Biochemist: The target is protein GrpE from Rhodobacterales: MTDQNEQPMDDFLNDPLADQDEDAVLRLTAERDEMRDKWMRALADAENSRKRADKDRRDAENYGGSRLARDLLPVHDALTRALDAATDEQRAAASALIEGVDLTLRELSNVFTKHGITVIRPELGEKFDPTFHEAMFEAPAPGTVAGEVIQVMDNGFRLHDRLLRPAKVGVSSTPAS

The starting minibinder is: GEELVVRMRVFEDRRNDYIIYVYYDPETGSYRMIVDHERDGEFIDSHEIDPGELSSDPAEMLYTVYEIYLEWRRSQ

Co-folded model of the target and the binder:
């Protein structure tokens, strides 16, 4: 334990034993400061590693099924296309079959929703959005303005915040008047 | 004379576009379809396709023309 007396400090510093103690204090302080810096750096590294592991776990939970989801999109497309192609005569003649296909598509859509998959379904006349849409073609179209969606070729899909597939659209190239 | 009824630019990929022209001949009642290939904005070649009969409804015509283009591209 130190027996500190600030007033006589100047003279007793000529003691050879006091010089050895002062050198040891300087060395131990430098070592403590170095260890503290290493410890602080290790804490920061540990925190960053923990944050990354938490993010990776959440991403795996949310996005681990993305390949399967992407491979199921053609199934959704085919069911949608079948219902859109059905004529009024076909619907009347085979109403139970058409209803069965419609219920199947609704159930698939419910499963998509349960797993965080949402449909990107542009409306005709909507402004083209390159974030969520892919333009397959452009053409002049009466009653439209350039950049408006004039046809939807395929719906798009998102998995939570990740784009699985953009909606594939045709856009107007009609010059503004 | 022939009347231009469709002009459509199909975005194939980053470097390749296809420009489709559909002409209607009111004397014969027939259509013909020309597909010009552009790469990096430069003309490469041109192909003629027989589209058959097309609807006079503009939206239905655009849809059908694009589908004919897709089938032609798959055969190339």

Structural biologist: All structures and binding outcomes here are computed predictions, not measurements.

Biochemist: Tell me if the binder mutations R9A and A59L together compromise predicted binding.

Structural biologist: No, predicted binding is about the same, so the starting sequence remains the working design. On the binder's first strand, A9 keeps the backbone hydrogen bond that R9 makes with target E138. On the helix, L59 keeps a backbone hydrogen bond to target Q151 and also reaches target I150. The mutations could both be neutral, or could offset each other.

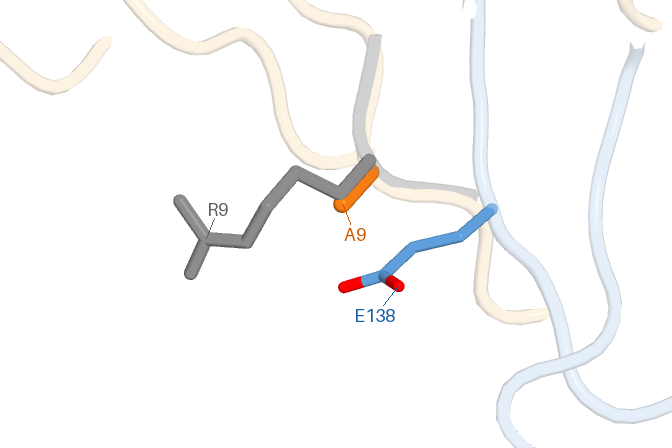
R9A is shown beside target E138, with the old side chain gray, the new one orange and the target blue. Here and below, any dashes link polar atoms that lie close in one sampled model; some don't hold up in repeat predictions, and the text doesn't count them.

Biochemist: Is the variant with R7W and R9H predicted to bind more strongly than the working design?

Structural biologist: No, it comes out equivalent, and neither mutation is kept. Binder R7 only grazes target E138, A139 and P140, whereas tryptophan rests against the proline. H9 retains the backbone bond and also packs against E138. These extra strand contacts bring no net gain.

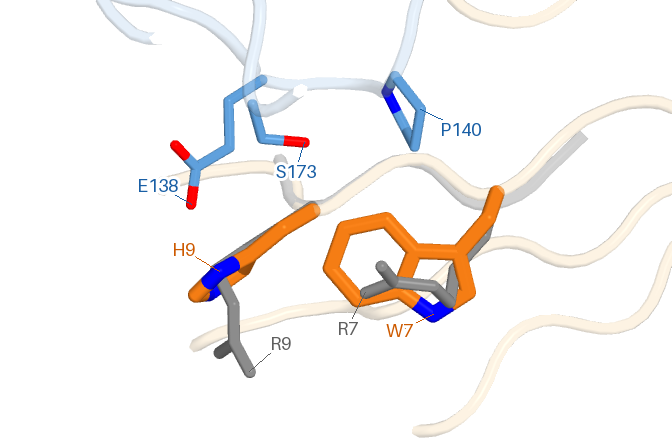
R7W and R9H are shown with target E138, P140 and S173.

Biochemist: Claim: with A59L alone, predicted binding about equals the working design's. True or false?

Structural biologist: False; this variant is predicted to bind better and becomes the working design. Leucine adds hydrophobic packing against target I150. Binder M8 and L62 now meet target A139, and binder P58 meets target P142. This apparently outweighs losing the backbone bond to target Q151 and binder Y63's contact with target M153. It also suggests that R9A cancels the benefit in the first trial.

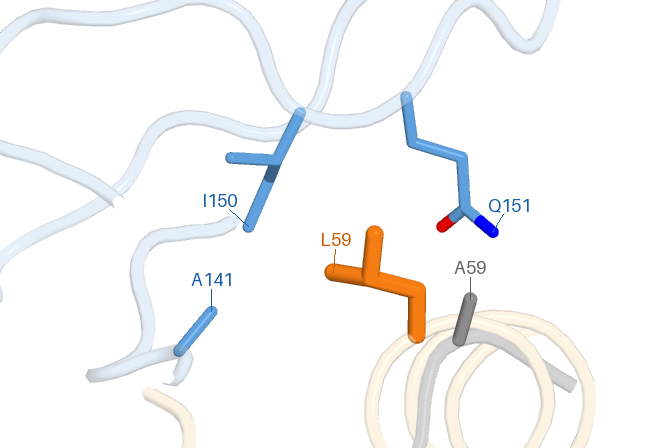
A59L is shown with target A141, I150 and Q151.

Biochemist: Tell me if Y66M compromises modelled binding.

Structural biologist: No, modelled binding is intact but no better, so Y66 stays. From the helix, tyrosine covers target M136, F137 and M153. Methionine keeps the last two, while binder Y63 gains a hydrogen bond to the backbone of target I150. A flexible hydrophobic side chain seems able to stand in for the ring.

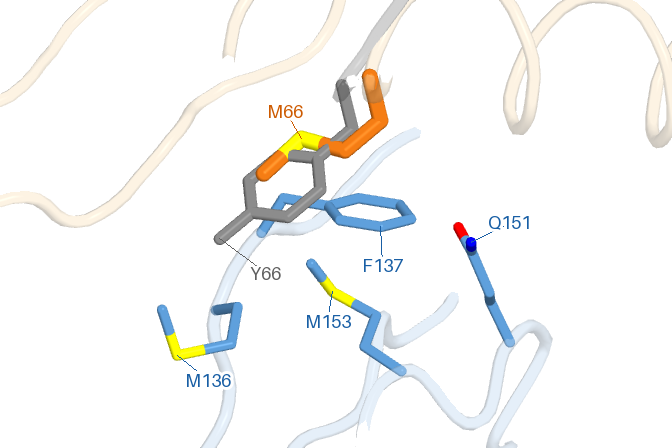
Y66M is shown with target M136, F137, Q151 and M153.

Biochemist: Is the L62D variant expected to be a stronger binder?

Structural biologist: No, it is predicted to be weaker, and L62 stays. This helix leucine sits against target A139, whereas aspartate only brushes A139 and P140. A shorter, charged side chain probably gives up nonpolar packing and is costly to strip of water there.

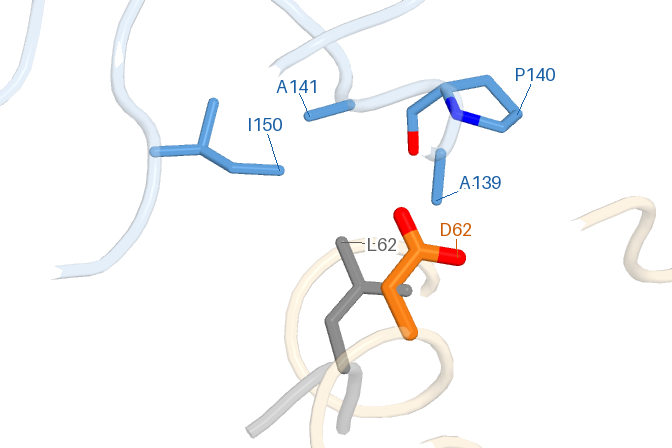
L62D is shown with target A139, P140, A141 and I150.

Biochemist: Claim: Y63R with L70Q leaves predicted binding about equal. True or false?

Structural biologist: False; predicted binding improves, and both helix mutations join the working design. R63 lies against target Q151, as the tyrosine does, and neither leucine nor glutamine at binder position 70 makes a lasting target contact. The contacts don't explain the gain, and neither mutation can be credited alone.

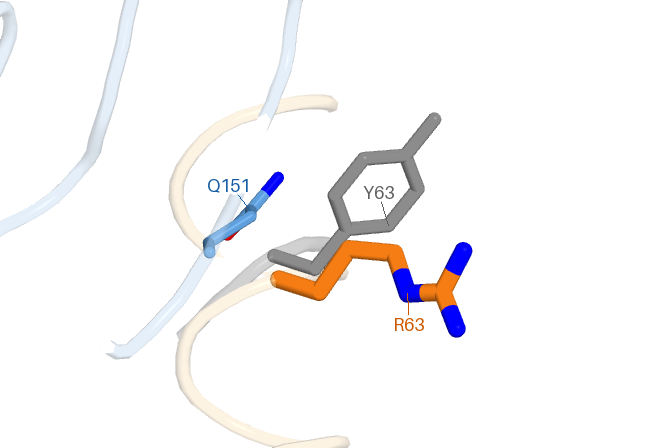
Y63R is shown with target Q151.

Biochemist: Tell me if R7E compromises predicted binding.

Structural biologist: It doesn't; it strengthens it in the prediction, so E7 is carried forward. Both arginine and glutamate at this strand position merely skim target E138, A139 and P140. Reversing the charge may alter the electrostatics within the binder or across the interface, but no new contact accounts for the improvement.

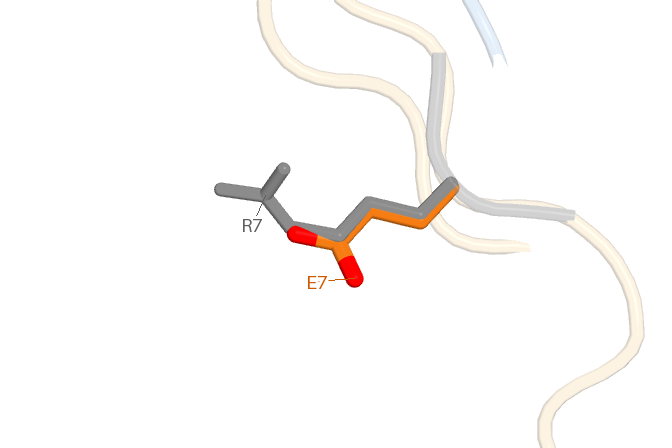
R7E is shown, with no target residue close enough to draw.

Biochemist: Does combining E7F and Y66Q give a stronger predicted binder?

Structural biologist: No, a far weaker one in the prediction, and both are dropped. In the working design, E7 sits at the fringe of the interface, while Y66 contacts target F137 and M153. The variant cannot be placed reliably on the target, so its contacts are unknown. Polar glutamine may suit that hydrophobic patch poorly, but either mutation could be responsible.

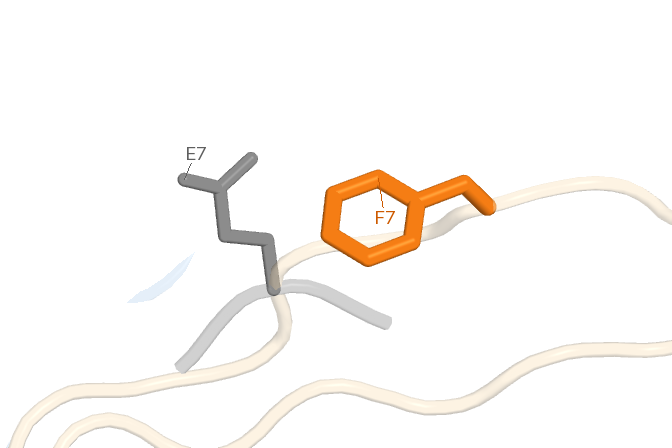
E7F is shown with the variant laid onto the earlier design's pose and no target residue close enough to draw.

Biochemist: Claim: the Y66G variant and the working design are predicted to bind about equally. True or false?

Structural biologist: False; computed binding is far worse, so tyrosine stays. Glycine has no side chain to lay against target F137 and M153, and makes no persistent target contact. The lost packing is a likely cause, and glycine's flexibility may also destabilize the helix.

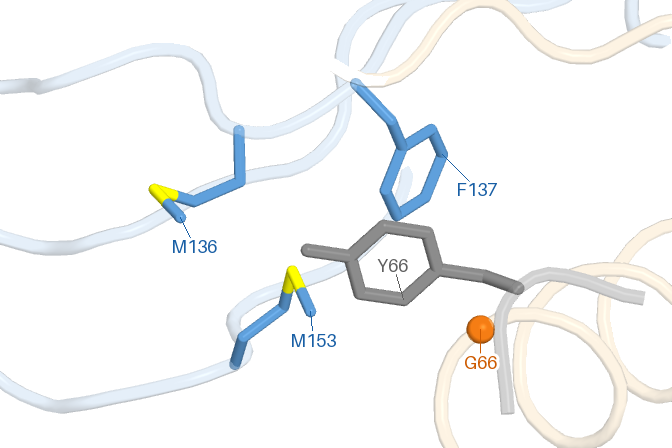
Y66G is shown with target M136, F137 and M153.

Biochemist: Tell me if L62W compromises modelled binding.

Structural biologist: Yes, modelled binding suffers badly, and leucine is retained. Tryptophan contacts target A141 and I150 instead of A139. Meanwhile binder M8, P58 and L59 lose their packing against target A139, P142 and I150, respectively. New hydrogen bonds, from binder L59's backbone to target Q151 and from binder R63 to target V152's backbone, don't compensate. The ring seems too bulky to let its neighbours settle.

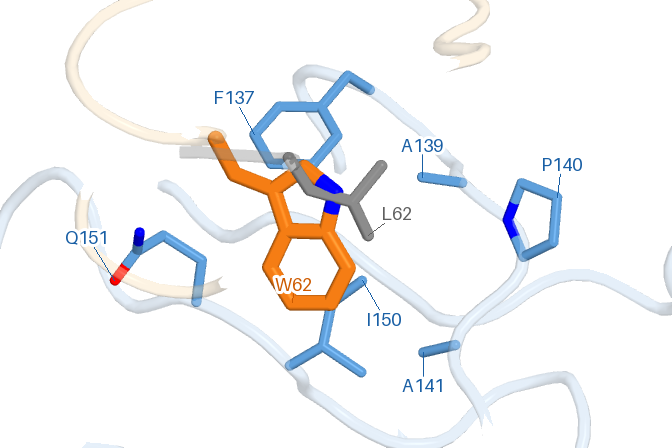
L62W is shown with target residues including A139, A141, I150 and Q151.

Biochemist: Is the F11Y variant predicted to be stronger than the working design?

Structural biologist: No, equivalent, so F11 stays. Both strand residues form a backbone hydrogen bond with target M136 and lie against F137 and E138. Tyrosine adds a hydrogen bond to target E138 but loses the contact with A135. The new bond may be worth little, since its partners can also bond to water.

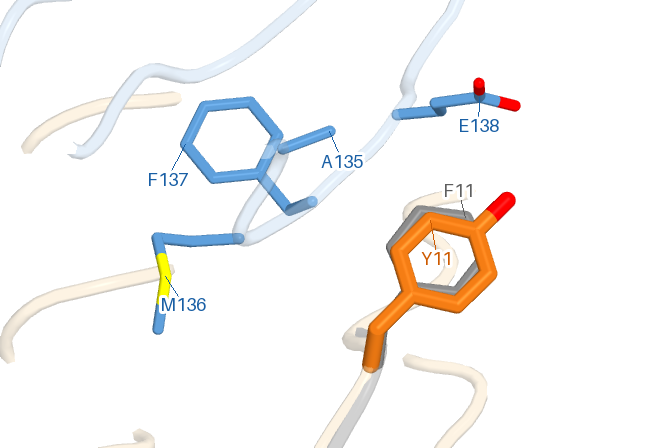
F11Y is shown with target A135, M136, F137 and E138.

Biochemist: Claim: Y66F makes little difference to predicted binding. True or false?

Structural biologist: True, the two are predicted to bind about equally, and the working design is unchanged. Phenylalanine preserves the contacts with target F137 and M153 and adds M136. The tyrosine hydroxyl appears dispensable on this nonpolar surface.

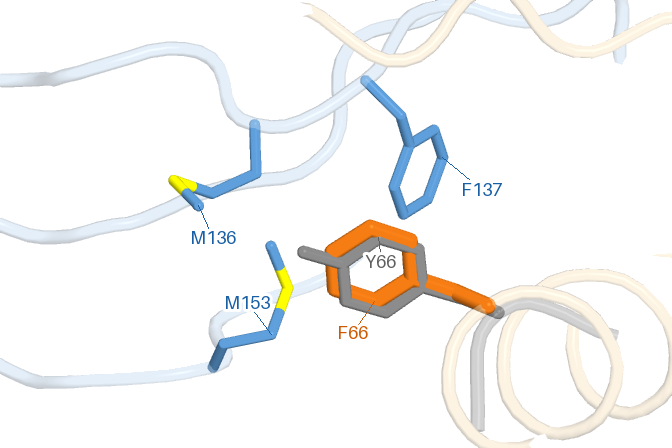
Y66F is shown with target M136, F137 and M153.

Biochemist: Tell me if P58F with Q76R compromises predicted binding.

Structural biologist: Yes, predicted binding falls sharply, and neither is kept. In the helix, P58 rests against target P142, but phenylalanine finds no stable partner. Binder L59 also loses target I150, and binder R63 loses target Q151. Position 76, at the binder's tail, has no consistent target contact either way. That points toward P58F, although this trial doesn't isolate it.

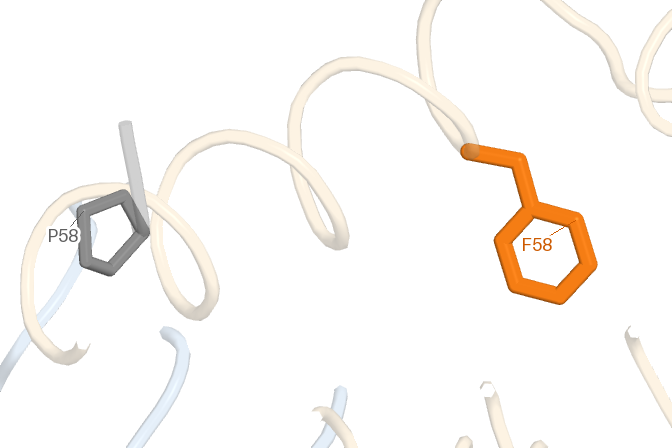
P58F is shown with the old binder laid onto the new pose and no target residue close enough to draw.

Biochemist: Is the P58W variant expected to bind more strongly?

Structural biologist: No, it is predicted to bind more weakly, so proline stays. Tryptophan loses the contact with target P142, and the binder shifts. Its R9, F11 and M61 gain packing against target E138, M136 and F137, respectively, but its L59, L62 and R63 come away from target I150, A139 and Q151. Compact proline probably fits against the target loop in a way that large aromatic rings cannot.

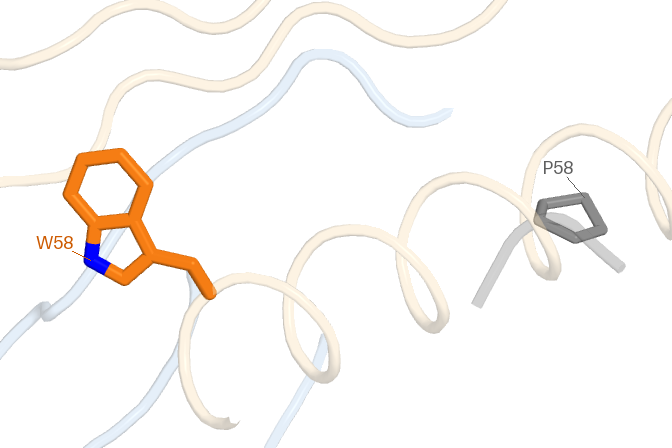
P58W is shown with the old binder laid onto the new pose and no target residue close enough to draw.

Biochemist: Claim: the Y66W variant matches the working design in modelled binding. True or false?

Structural biologist: True, they are about equal in the model, and Y66 remains. Tryptophan keeps target F137 and M153 and also reaches M136. Unlike binder positions 58 and 62, this site seems to have room for it, though the extra bulk earns nothing.

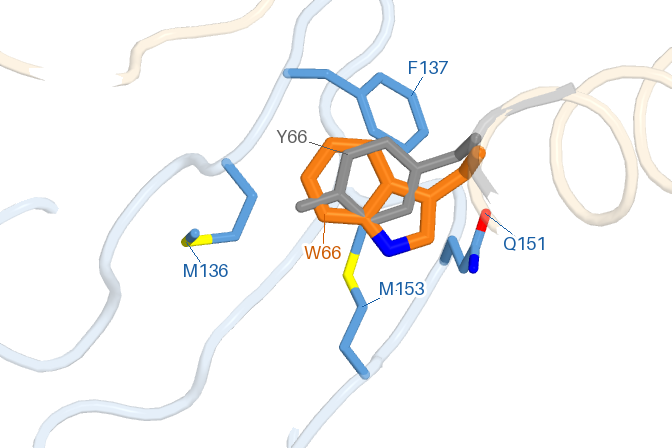
Y66W is shown with target M136, F137, Q151 and M153.

Biochemist: Tell me if R9D compromises computed binding.

Structural biologist: Yes, computed binding is far worse, and R9 stays. Arginine's backbone pairs with that of target E138, whereas the variant has no dependable placement from which to read contacts. Aspartate might repel E138, and it is generally a poor strand former, but both explanations are inferences.

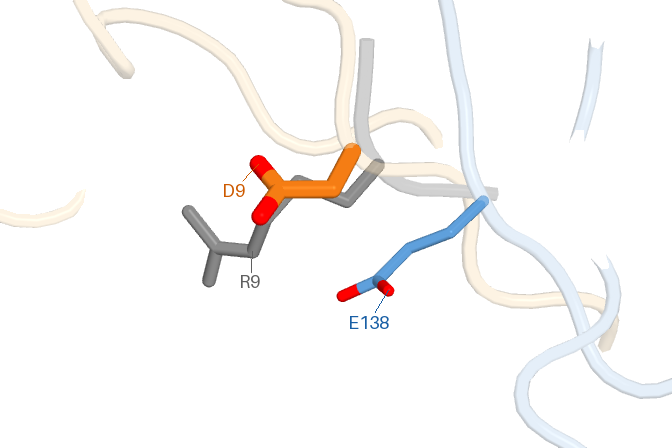
R9D is shown with target E138, the variant laid onto the earlier design's pose.

Biochemist: Is the variant with D25N and Y66F a stronger predicted binder?

Structural biologist: No, it is equivalent, and neither mutation is adopted. Position 25, on the binder's second strand, makes no sustained target contact as aspartate or asparagine. F66 again adds target M136 to F137 and M153. Since Y66F alone is also neutral, D25N seems to matter little.

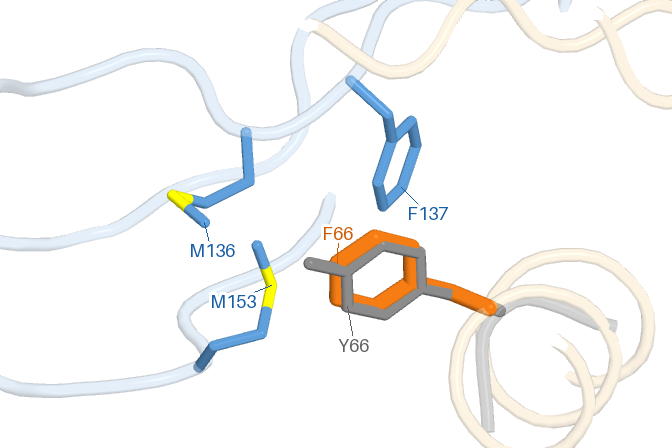
Y66F is shown with target M136, F137 and M153.

Biochemist: Claim: R9L leaves predicted binding about equal. True or false?

Structural biologist: False; the variant is predicted to bind far worse and is set aside. Its position on the target is too uncertain to tell whether the backbone bond to target E138 survives. Leucine is uncharged and suits strands, so repulsion and strand preference cannot explain every loss here. Arginine may offer a favorable charge near E138, but the contacts don't explain why alanine and histidine fare better than leucine, albeit in paired mutations of the starting design.

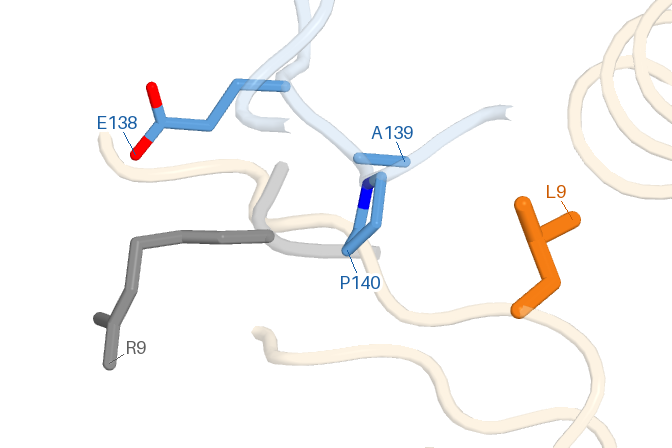
R9L is shown with target E138, A139 and P140, the variant laid onto the earlier design's pose.

Biochemist: Which design comes out best overall?

Structural biologist: The one carrying R7E, A59L, Y63R and L70Q, which has a confidently modelled interface and is predicted to bind far better than the start. Its sequence is: GEELVVEMRVFEDRRNDYIIYVYYDPETGSYRMIVDHERDGEFIDSHEIDPGELSSDPLEMLRTVYEIYQEWRRSQ

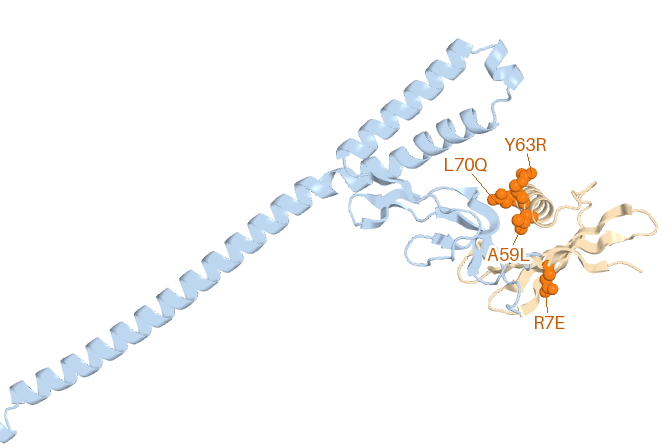
The final complex is shown with the target pale blue, the binder pale orange and the side chains that differ from the start as orange spheres.

Biochemist: What does this target want from a binder?

Structural biologist: The predictions favor a strand that pairs with the target's strand, alongside a helix supplying well-fitted hydrophobic side chains. On the binder strand, R9 and F11 make backbone bonds to target E138 and M136, respectively, while binder M8 covers target F137 and A139. Position 11 accepts phenylalanine or tyrosine. Position 9 favors arginine, and aspartate and leucine should be avoided there. At the edge, position 7 does better with glutamate than arginine.

On the helix, the predictions favor proline at 58 against target P142, leucine at 59 against target I150, and leucine at 62 against target A139. R63, beside target Q151, and Q70 are supported only as a pair. Position 66 wants a sizeable hydrophobic side chain over target F137 and M153, with tyrosine, phenylalanine, tryptophan and methionine all serving. The predictions argue against glycine at 66, aspartate or tryptophan at 62, and large aromatic rings at 58.